# Nanobody swaps against a Zooshikella tail fiber protein

The target is a tail fiber domain-containing protein from Zooshikella.

Target sequence: MIRRYTTFITLVLLCSNPIYAKTDTVVINGKKVNPDINHVMEQLKDAMFRYSDYRLKTNVLPLQNSLDKLTTINGVSYNYDIPMGEEHNALIQLLPVSDQQNCSTKFNKLAQIQSEQIGVVAQDVQAAFPELVSNKCGYLQVDYVGLIPVMIEAIKELKQEVNDLKSERQI

Starting nanobody, numbered sequentially along the chain: EVQLVESGGGLVQTGGSLRLSCTASGSISDFYVIGWYRQVPGTQYELVAGIFNQIFIEYEDSVKGRFTISRDNAKNTLYLQMNSLKPEDTGMYYCAGLPRGSSSISWGQGTQVTVSS

Predicted starting complex, target first:
């Protein structure tokens, strides 16, 4: 079946299923690599190394009140408790149909994790920094990398508060 | 139990518009998800448009750009503006959601949308 579609896709390259379009083998370091894998690897590199050159930005403004906002978020330890019962199943049924199976599979795998985790509660982040929260499979996710600039500004604000307190002691 | 009541369905010609309304007996801001669903014949209900975790809006691909979900929290009412309607949009449309702290989906009774050729 799959080999037939691969050959057929070669014949009808312009208008058919691209997932099994002729998978040209690319040789890297003496090994054959599927071109679709190269595309995925490039997307992963872009996620790991954000472009940040000032020439690519507009409307650059300092973050405000980062210390006060950051202190409303708690670093916590936790264990996963994936409720494979009625509430979870109800939520899955309300997702887009195209996402339901992939999301269900993801949570089945998360339910296997027994180890203690360190993190934050996404709802706390949403209240302080809604731009760092997204919805996936009906549950909230946190952009942990996005917290780094918040912490930078919070540390600067804390440093200023300490300096102010030191000045008050000279009286 | 939160009750959901739909209205605004009807018969419309291809290219026409309809606005569906869903009134809740409680606060719709207390839902993990609330949205519009339609039944695929012989299978299950599928999402048309939904609001997840208060602010995240999702649309089925086939309705993007034609349908707009909105809400009025003061009136506890959810809306679906349906523009550029096609015969394949014909079906029974349900308002549904998952209230916070509930383990069961709240379903409306449904409203029929029929799009003639």
């Amino acid at each position: 079946m799959i080999r037939r579609y691969t050959t057929f896709i070669t014949l009808v390259l312009l208008c058919s299923n691209p997932i099994y379009a002729k998978t040209d083998t690319v040789v890297i370091n003496g090994k054959k690599v599927n071109p679709d894998i190269n595309h995925v690897m490039e997307q992963l590199k872009d996620a790991m190394f954000r472009y940040s050159d000032y020439r690519l930005k507009t409307n650059v403004l300092p973050l405000q009140n980062s210390l006060d906002k950051l202190t409303t978020i708690n670093g916590v330890s936790y264990n996963y408790d994936i409720p494979m019962g009625e509430e979870h199943n109800a939520l899955i049924q309300l997702l887009p149909v195209s996402d339901q199976q992939n999301c269900s599979t993801k949570f089945n795998k998360l339910a296997q994790i027994q180890s203690e985790q360190i993190g934050v509660v996404a709802q706390d982040v949403q209240a302080a920094f809604p731009e760092l929260v997204s919805n996936k499979c009906g549950y909230l996710q946190v952009d942990y990398v996005g917290l780094i600039p918040v912490m930078i500004e919070a540390i600067k604000e804390l440093k200023q508060e300490v300096n102010d307190l030191k000045s008050e002691r000279q009286i | 139990e939160v009750q959901l009541v739909e209205s605004g369905g009807g018969l419309v010609q291809t290219g026409g518009s309809l606005r569906l309304s869903c009134t809740a007996s409680g606060s719709i801001s207390d839902f993990y998800v609330i949205g519009w669903y339609r039944q695929v014949p012989g299978t299950q209900y599928e999402l048309v448009a939904g609001i997840f975790n208060q602010i995240f809006i999702e649309y089925e691909d086939s309705v993007k750009g034609r349908f707009t979900i909105s809400r009025d929290n003061a009136k506890n009412t959810l809306y679906l503006q349906m523009n550029s309607l096609k015969p394949e949009d014909t079906g029974m449309y349900y308002c549904a959601g998952l209230p916070r702290g509930s383990s069961s989906i709240s379903w409306g009774q449904g409203t029929q949308v029929t799009v003639s050729s």

All structures and effects on binding here are computed, not measured.

## Asn53Ser/Ile55Gly

Asn53Ser/Ile55Gly is predicted to bind more weakly than the starting design, which remains the incumbent. In the binder's CDR2, Asn53 hydrogen-bonds to target Asn135 and the Gly138 backbone and rests against Leu140, while binder Ile55 only grazes target Gln126. The mutant cannot be placed reliably; serine may be too short for those bonds, or glycine may loosen the loop.

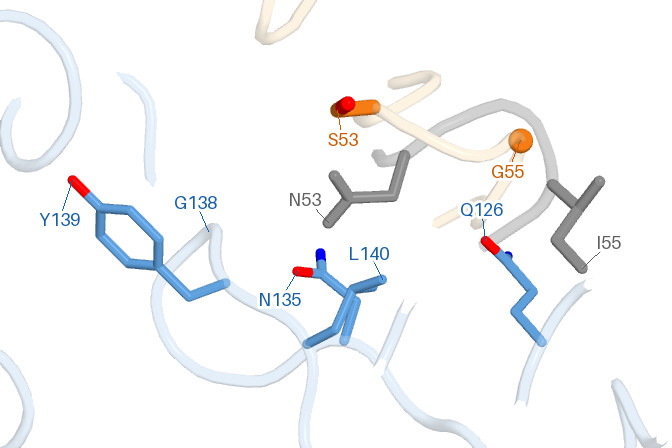
Asn53Ser/Ile55Gly near target Gln126, Asn135, Gly138 and Leu140, with old side chains gray, new ones orange and target residues blue. These views use one predicted model apiece and draw its polar contacts as dashes; the text follows the consensus of the predictions, so the two can differ.

## Ile55Phe/Gly97Asp/Ile105Gln

Computed binding drops sharply with Ile55Phe/Gly97Asp/Ile105Gln. The binder's CDR3 residue Ile105 lies against Ala90, Gln93 and Leu94 on a target helix, and binder Gly97 brushes Leu94. No dependable pose emerges, but polar and charged groups plausibly suit this largely nonpolar surface poorly.

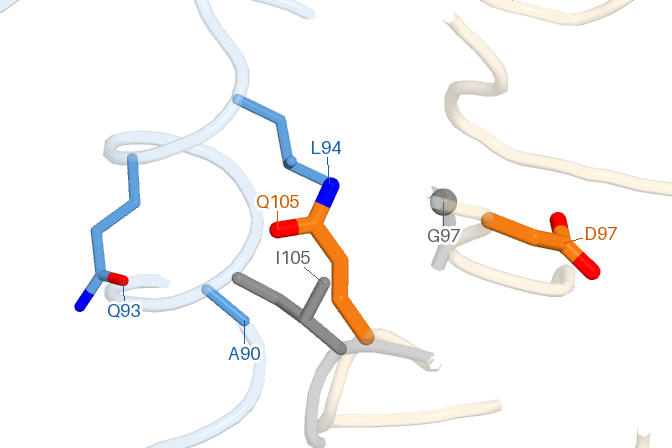
Ile105Gln and Gly97Asp overlaid on the incumbent's pose, beside target Ala90, Gln93 and Leu94.

## Phe52Trp/Leu98Arg

Phe52Trp/Leu98Arg is predicted to be very harmful. In the incumbent, Phe52 touches target Leu95 and Asn135, and Leu98 meets target Ala90 and Leu91. The new contacts are uncertain: tryptophan may crowd its site, or arginine may bring charge into a hydrophobic patch.

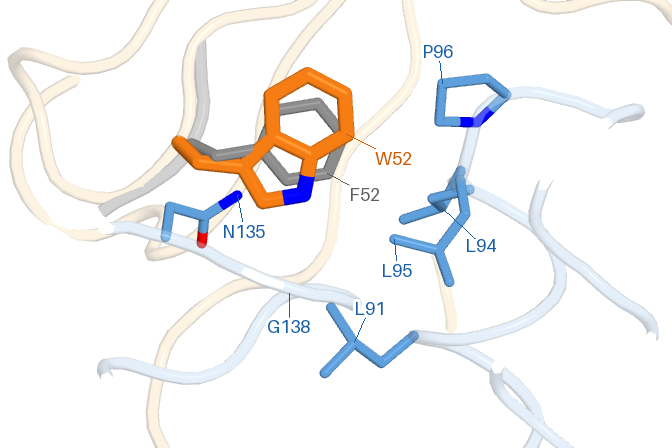
Phe52Trp overlaid on the incumbent's pose, near target Leu94, Leu95 and Asn135.

## Phe52Val/Phe56Ile/Ser103Arg

With Phe52Val/Phe56Ile/Ser103Arg, the modelled interaction gets much weaker. Binder Phe56 covers the target's strand residues Val133, Ser134, Asn135 and Leu140, while binder Ser103 hydrogen-bonds to target Glu86. Removing both CDR2 rings probably sacrifices packing, although the mutant has no trustworthy pose to confirm it.

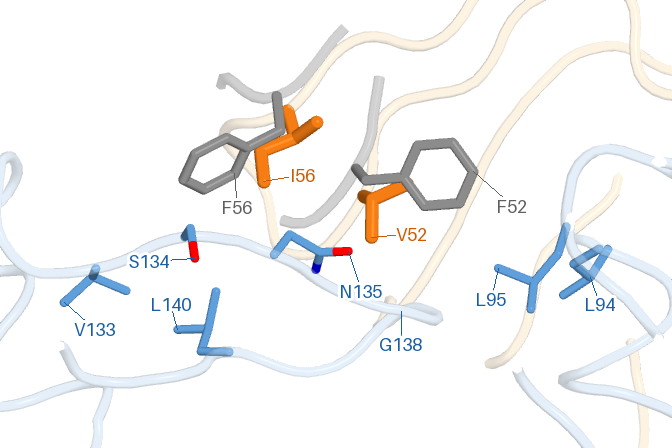
Phe56Ile and Phe52Val with target Leu95, Val133, Asn135 and Leu140.

## Gln54Glu/Arg100Phe

Gln54Glu/Arg100Phe is predicted to improve binding and becomes the incumbent. Neither position touches the target consistently, before or after, and binder Ser103 loses its hydrogen bond to target Glu86. The contacts do not explain the gain.

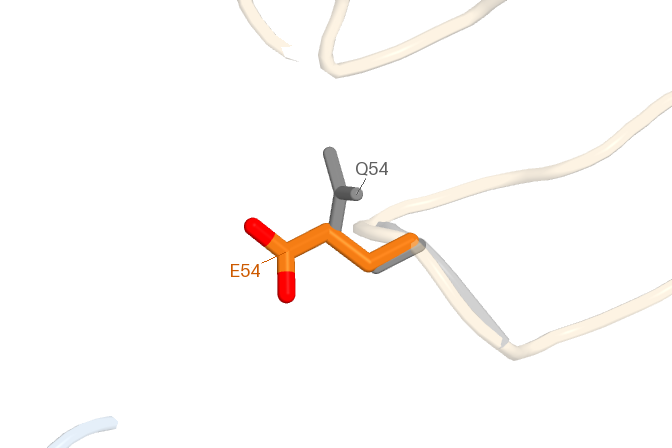
Gln54Glu, with no target residue near enough to draw.

## Leu98Ser

Leu98Ser is predicted to impair binding severely against the new incumbent. Leucine supplies CDR3 with a hydrophobic contact to target Ala90 and Leu91, which a small hydroxyl side chain is unlikely to replace. This swap alone is enough to leave the nanobody without a convincing placement.

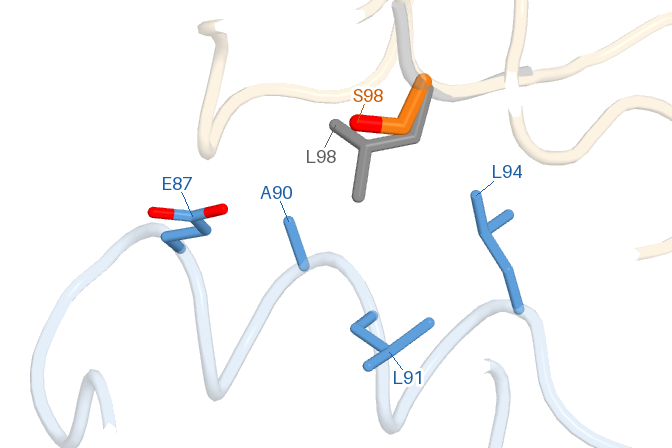
Leu98Ser overlaid on the incumbent's pose, facing target Glu87, Ala90, Leu91 and Leu94.

## Tyr32Val/Asn53Tyr

Tyr32Val/Asn53Tyr is predicted to bind far more weakly. Binder Tyr53 keeps the hydrogen bond to the target's Gly138 backbone and the contact with Leu140, but loses the bond to Asn135. In CDR1, Val32 skims target Leu91 and Gly138 as tyrosine does, but no longer reaches Glu87. Binder Phe52 gains a contact with Gly138. The missing Asn135 bond is a plausible cause, though neither swap is tested alone.

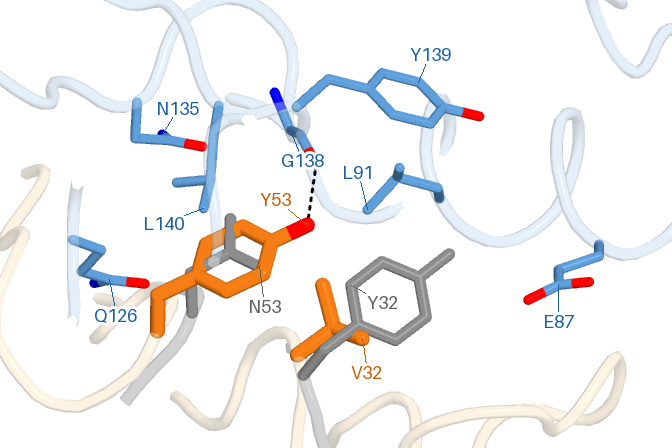
Asn53Tyr and Tyr32Val among target Glu87, Leu91, Asn135, Gly138 and Leu140.

## Phe52His/Phe56His

Phe52His/Phe56His sends computed binding steeply down. The two phenylalanines together span target Leu95 and the strand surface around Asn135. The mutant's geometry is unresolved, but histidine's smaller, more polar ring seems an inadequate substitute at one or both positions.

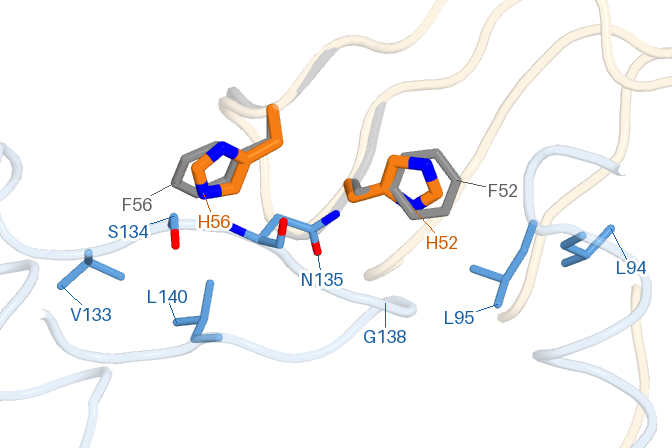
Phe52His/Phe56His overlaid on the incumbent's pose, with target Leu95, Val133, Asn135 and Leu140.

## Val33Trp/Phe56Tyr

The modelled interaction weakens greatly with Val33Trp/Phe56Tyr. Binder Val33 sits against target Leu94, where tryptophan may not fit, and Tyr56 adds a hydroxyl to the ring that covers the target's strands. With no reliable pose, either swap could be responsible.

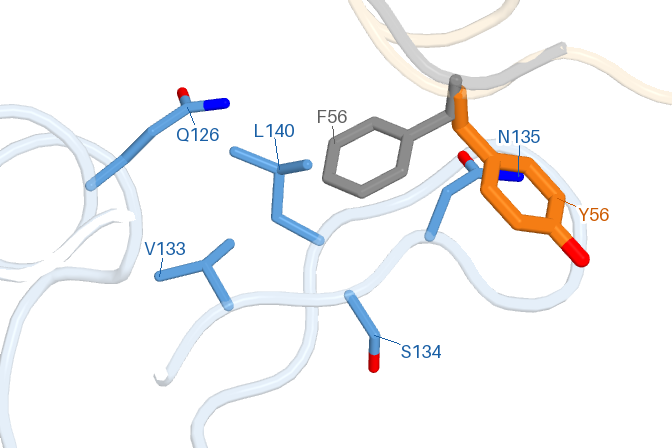
Phe56Tyr overlaid on the incumbent's pose, beside target Val133, Ser134, Asn135 and Leu140.

## Tyr32Ile/Leu98Asn/Ile105Arg

Tyr32Ile/Leu98Asn/Ile105Arg is predicted to be strongly harmful. Binder Tyr32 makes only glancing contacts, whereas Leu98 and Ile105 lie on the target helix around Ala90. The mutant cannot be positioned with confidence, but making both aliphatic residues polar probably costs hydrophobic packing, in line with Leu98Ser.

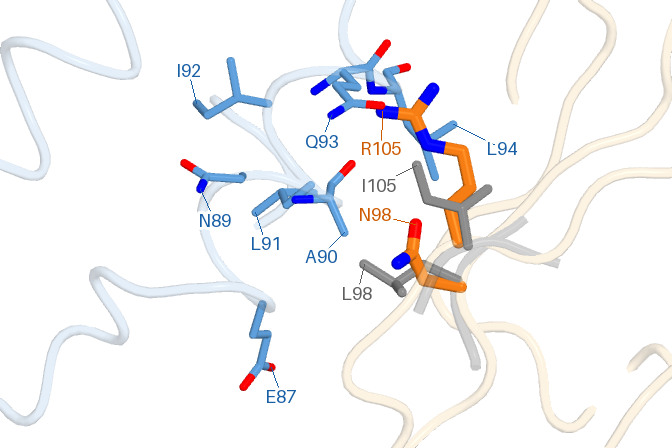
Ile105Arg and Leu98Asn overlaid on the incumbent's pose, along target Ala90, Leu91, Gln93 and Leu94.

## Val33Ile/Ser102Lys/Ser103Lys

Computed binding goes up with Val33Ile/Ser102Lys/Ser103Lys, and all three swaps carry forward. Ile33 keeps valine's contact with target Leu94, which binder Leu98 now also reaches. Lys102, like the serine before it, grazes target Glu87; Lys103 stays against Glu87 but gives up Glu86. Snugger hydrophobic packing and positive charge near the glutamates may both contribute, although no salt bridge appears and their shares cannot be separated.

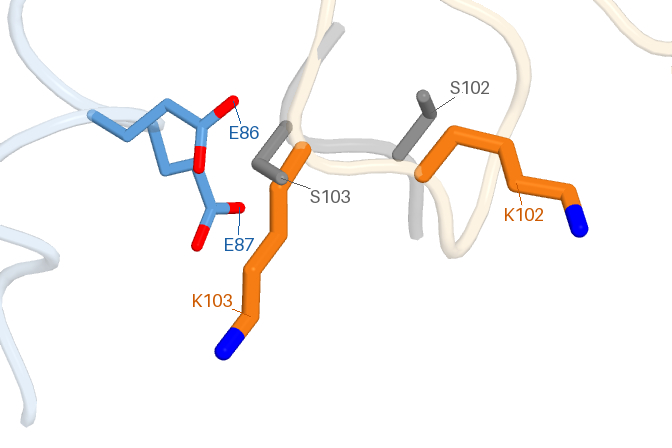
Ser103Lys and Ser102Lys beside target Glu86 and Glu87.

## Gly97Phe/Leu98Arg/Ile105Tyr

Gly97Phe/Leu98Arg/Ile105Tyr is predicted to bind much more weakly than the updated incumbent. All three binder positions border target Leu94, with Gly97 only just touching it. The new arrangement is uncertain, but two added rings could crowd the helix, and arginine again removes the leucine at 98.

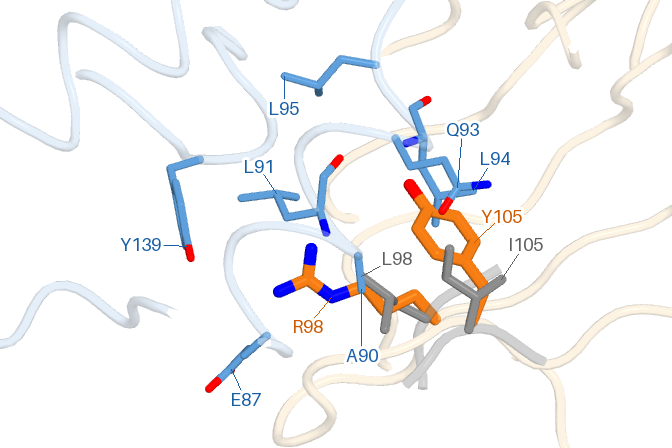
Ile105Tyr and Leu98Arg overlaid on the incumbent's pose, near target Ala90, Leu91, Gln93 and Leu94.

## Leu98Gly

Leu98Gly causes a large fall in computed binding. It deletes the side chain that meets target Ala90, Leu91 and Leu94, and no credible pose remains. Glycine may also make CDR3 more flexible, but lost hydrophobic packing would account for both this result and Leu98Ser.

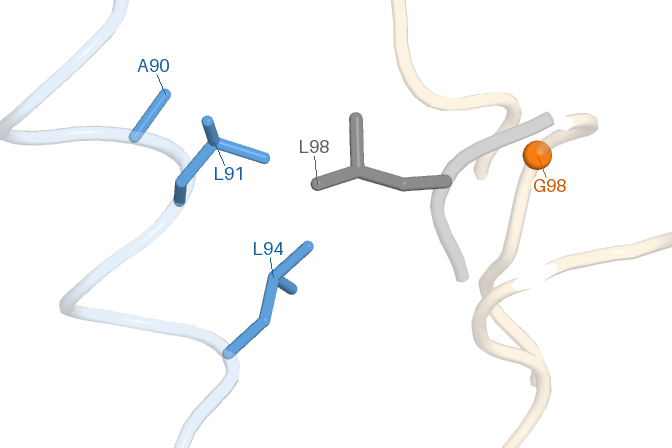
Leu98Gly facing target Ala90, Leu91 and Leu94.

## Phe56Gln/Lys103Arg

Phe56Gln/Lys103Arg is predicted to impair binding heavily. Glutamine replaces the ring covering target Val133, Ser134, Asn135 and Leu140, while arginine preserves the charge at the position next to target Glu87. Losing the ring is the likelier cause, an inference from chemistry because the mutant's contacts are unclear.

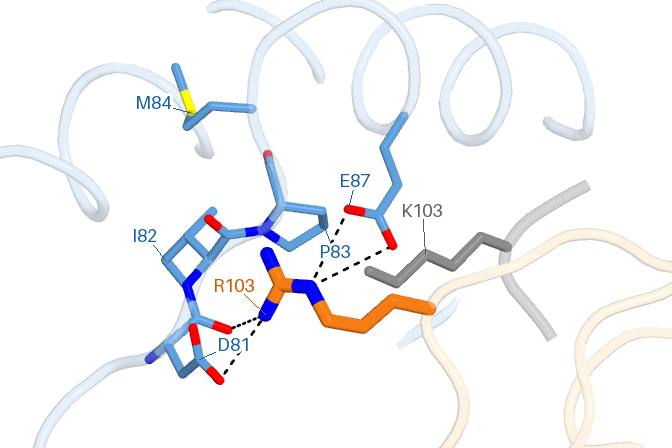
Lys103Arg with target Asp81, Ile82, Pro83, Met84 and Glu87.

## Tyr32Gln

Tyr32Gln is predicted to bind more tightly and is kept. Where tyrosine only brushes target Leu91 and Gly138, glutamine hydrogen-bonds to the Gly138 backbone. Nearby, binder Ile33 gains contact with target Leu91, while binder Leu98 loses target Leu94. The predicted gain belongs to this single swap, probably because a flexible amide can reach a backbone partner that the rigid ring cannot.

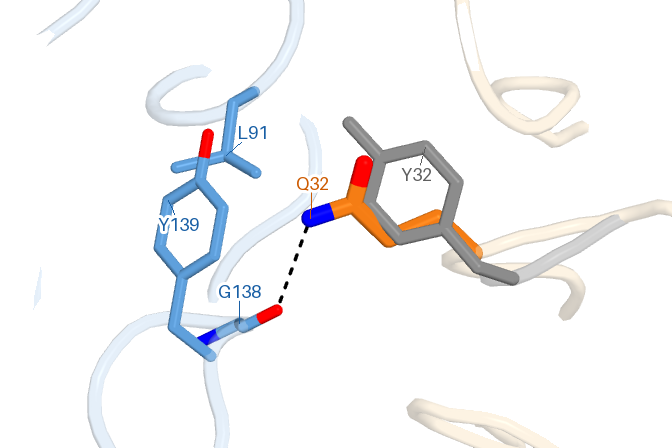
Tyr32Gln near target Leu91, Gly138 and Tyr139.

## Tyr32Gln/Val33Ile/Gln54Glu/Arg100Phe/Ser102Lys/Ser103Lys

The best design overall combines these six swaps. It is predicted to bind far more tightly than the starting nanobody, with moderate confidence in the modelled interface.

Its sequence: EVQLVESGGGLVQTGGSLRLSCTASGSISDFQIIGWYRQVPGTQYELVAGIFNEIFIEYEDSVKGRFTISRDNAKNTLYLQMNSLKPEDTGMYYCAGLPFGKKSISWGQGTQVTVSS

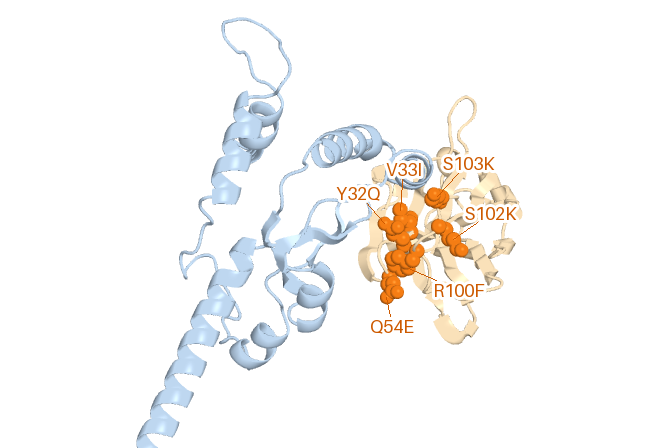
The whole complex, with the target pale blue, the binder pale orange and side chains that differ from the start as orange spheres.

The predictions favor hydrophobic cover for the target helix around Ala90, Leu91 and Leu94, supplied by binder Ile33, Leu98 and Ile105. The evidence is firmest for Leu98, where serine or glycine alone is very costly. The binder's framework adds contacts that no swap tests: Tyr37 hydrogen-bonds to the backbone of target Leu94, Leu47 meets target Leu95 and Pro96, and Glu46 touches target Val97.

Around the target's Asn135, Gly138 and Leu140, the predictions favor phenylalanines at binder positions 52 and 56 and hydrogen-bonding amides at 32 and 53. Lysines at 102 and 103 near target Glu87 are supported only together with Ile33, and binder Glu54 and Phe100 only as an unexplained pair.

The predictions argue most directly against small or polar residues at binder position 98. On the evidence of combined swaps, they also discourage replacing Phe52, Asn53 or Phe56, putting polar side chains at 105, and adding large rings at 33, 97 or 105.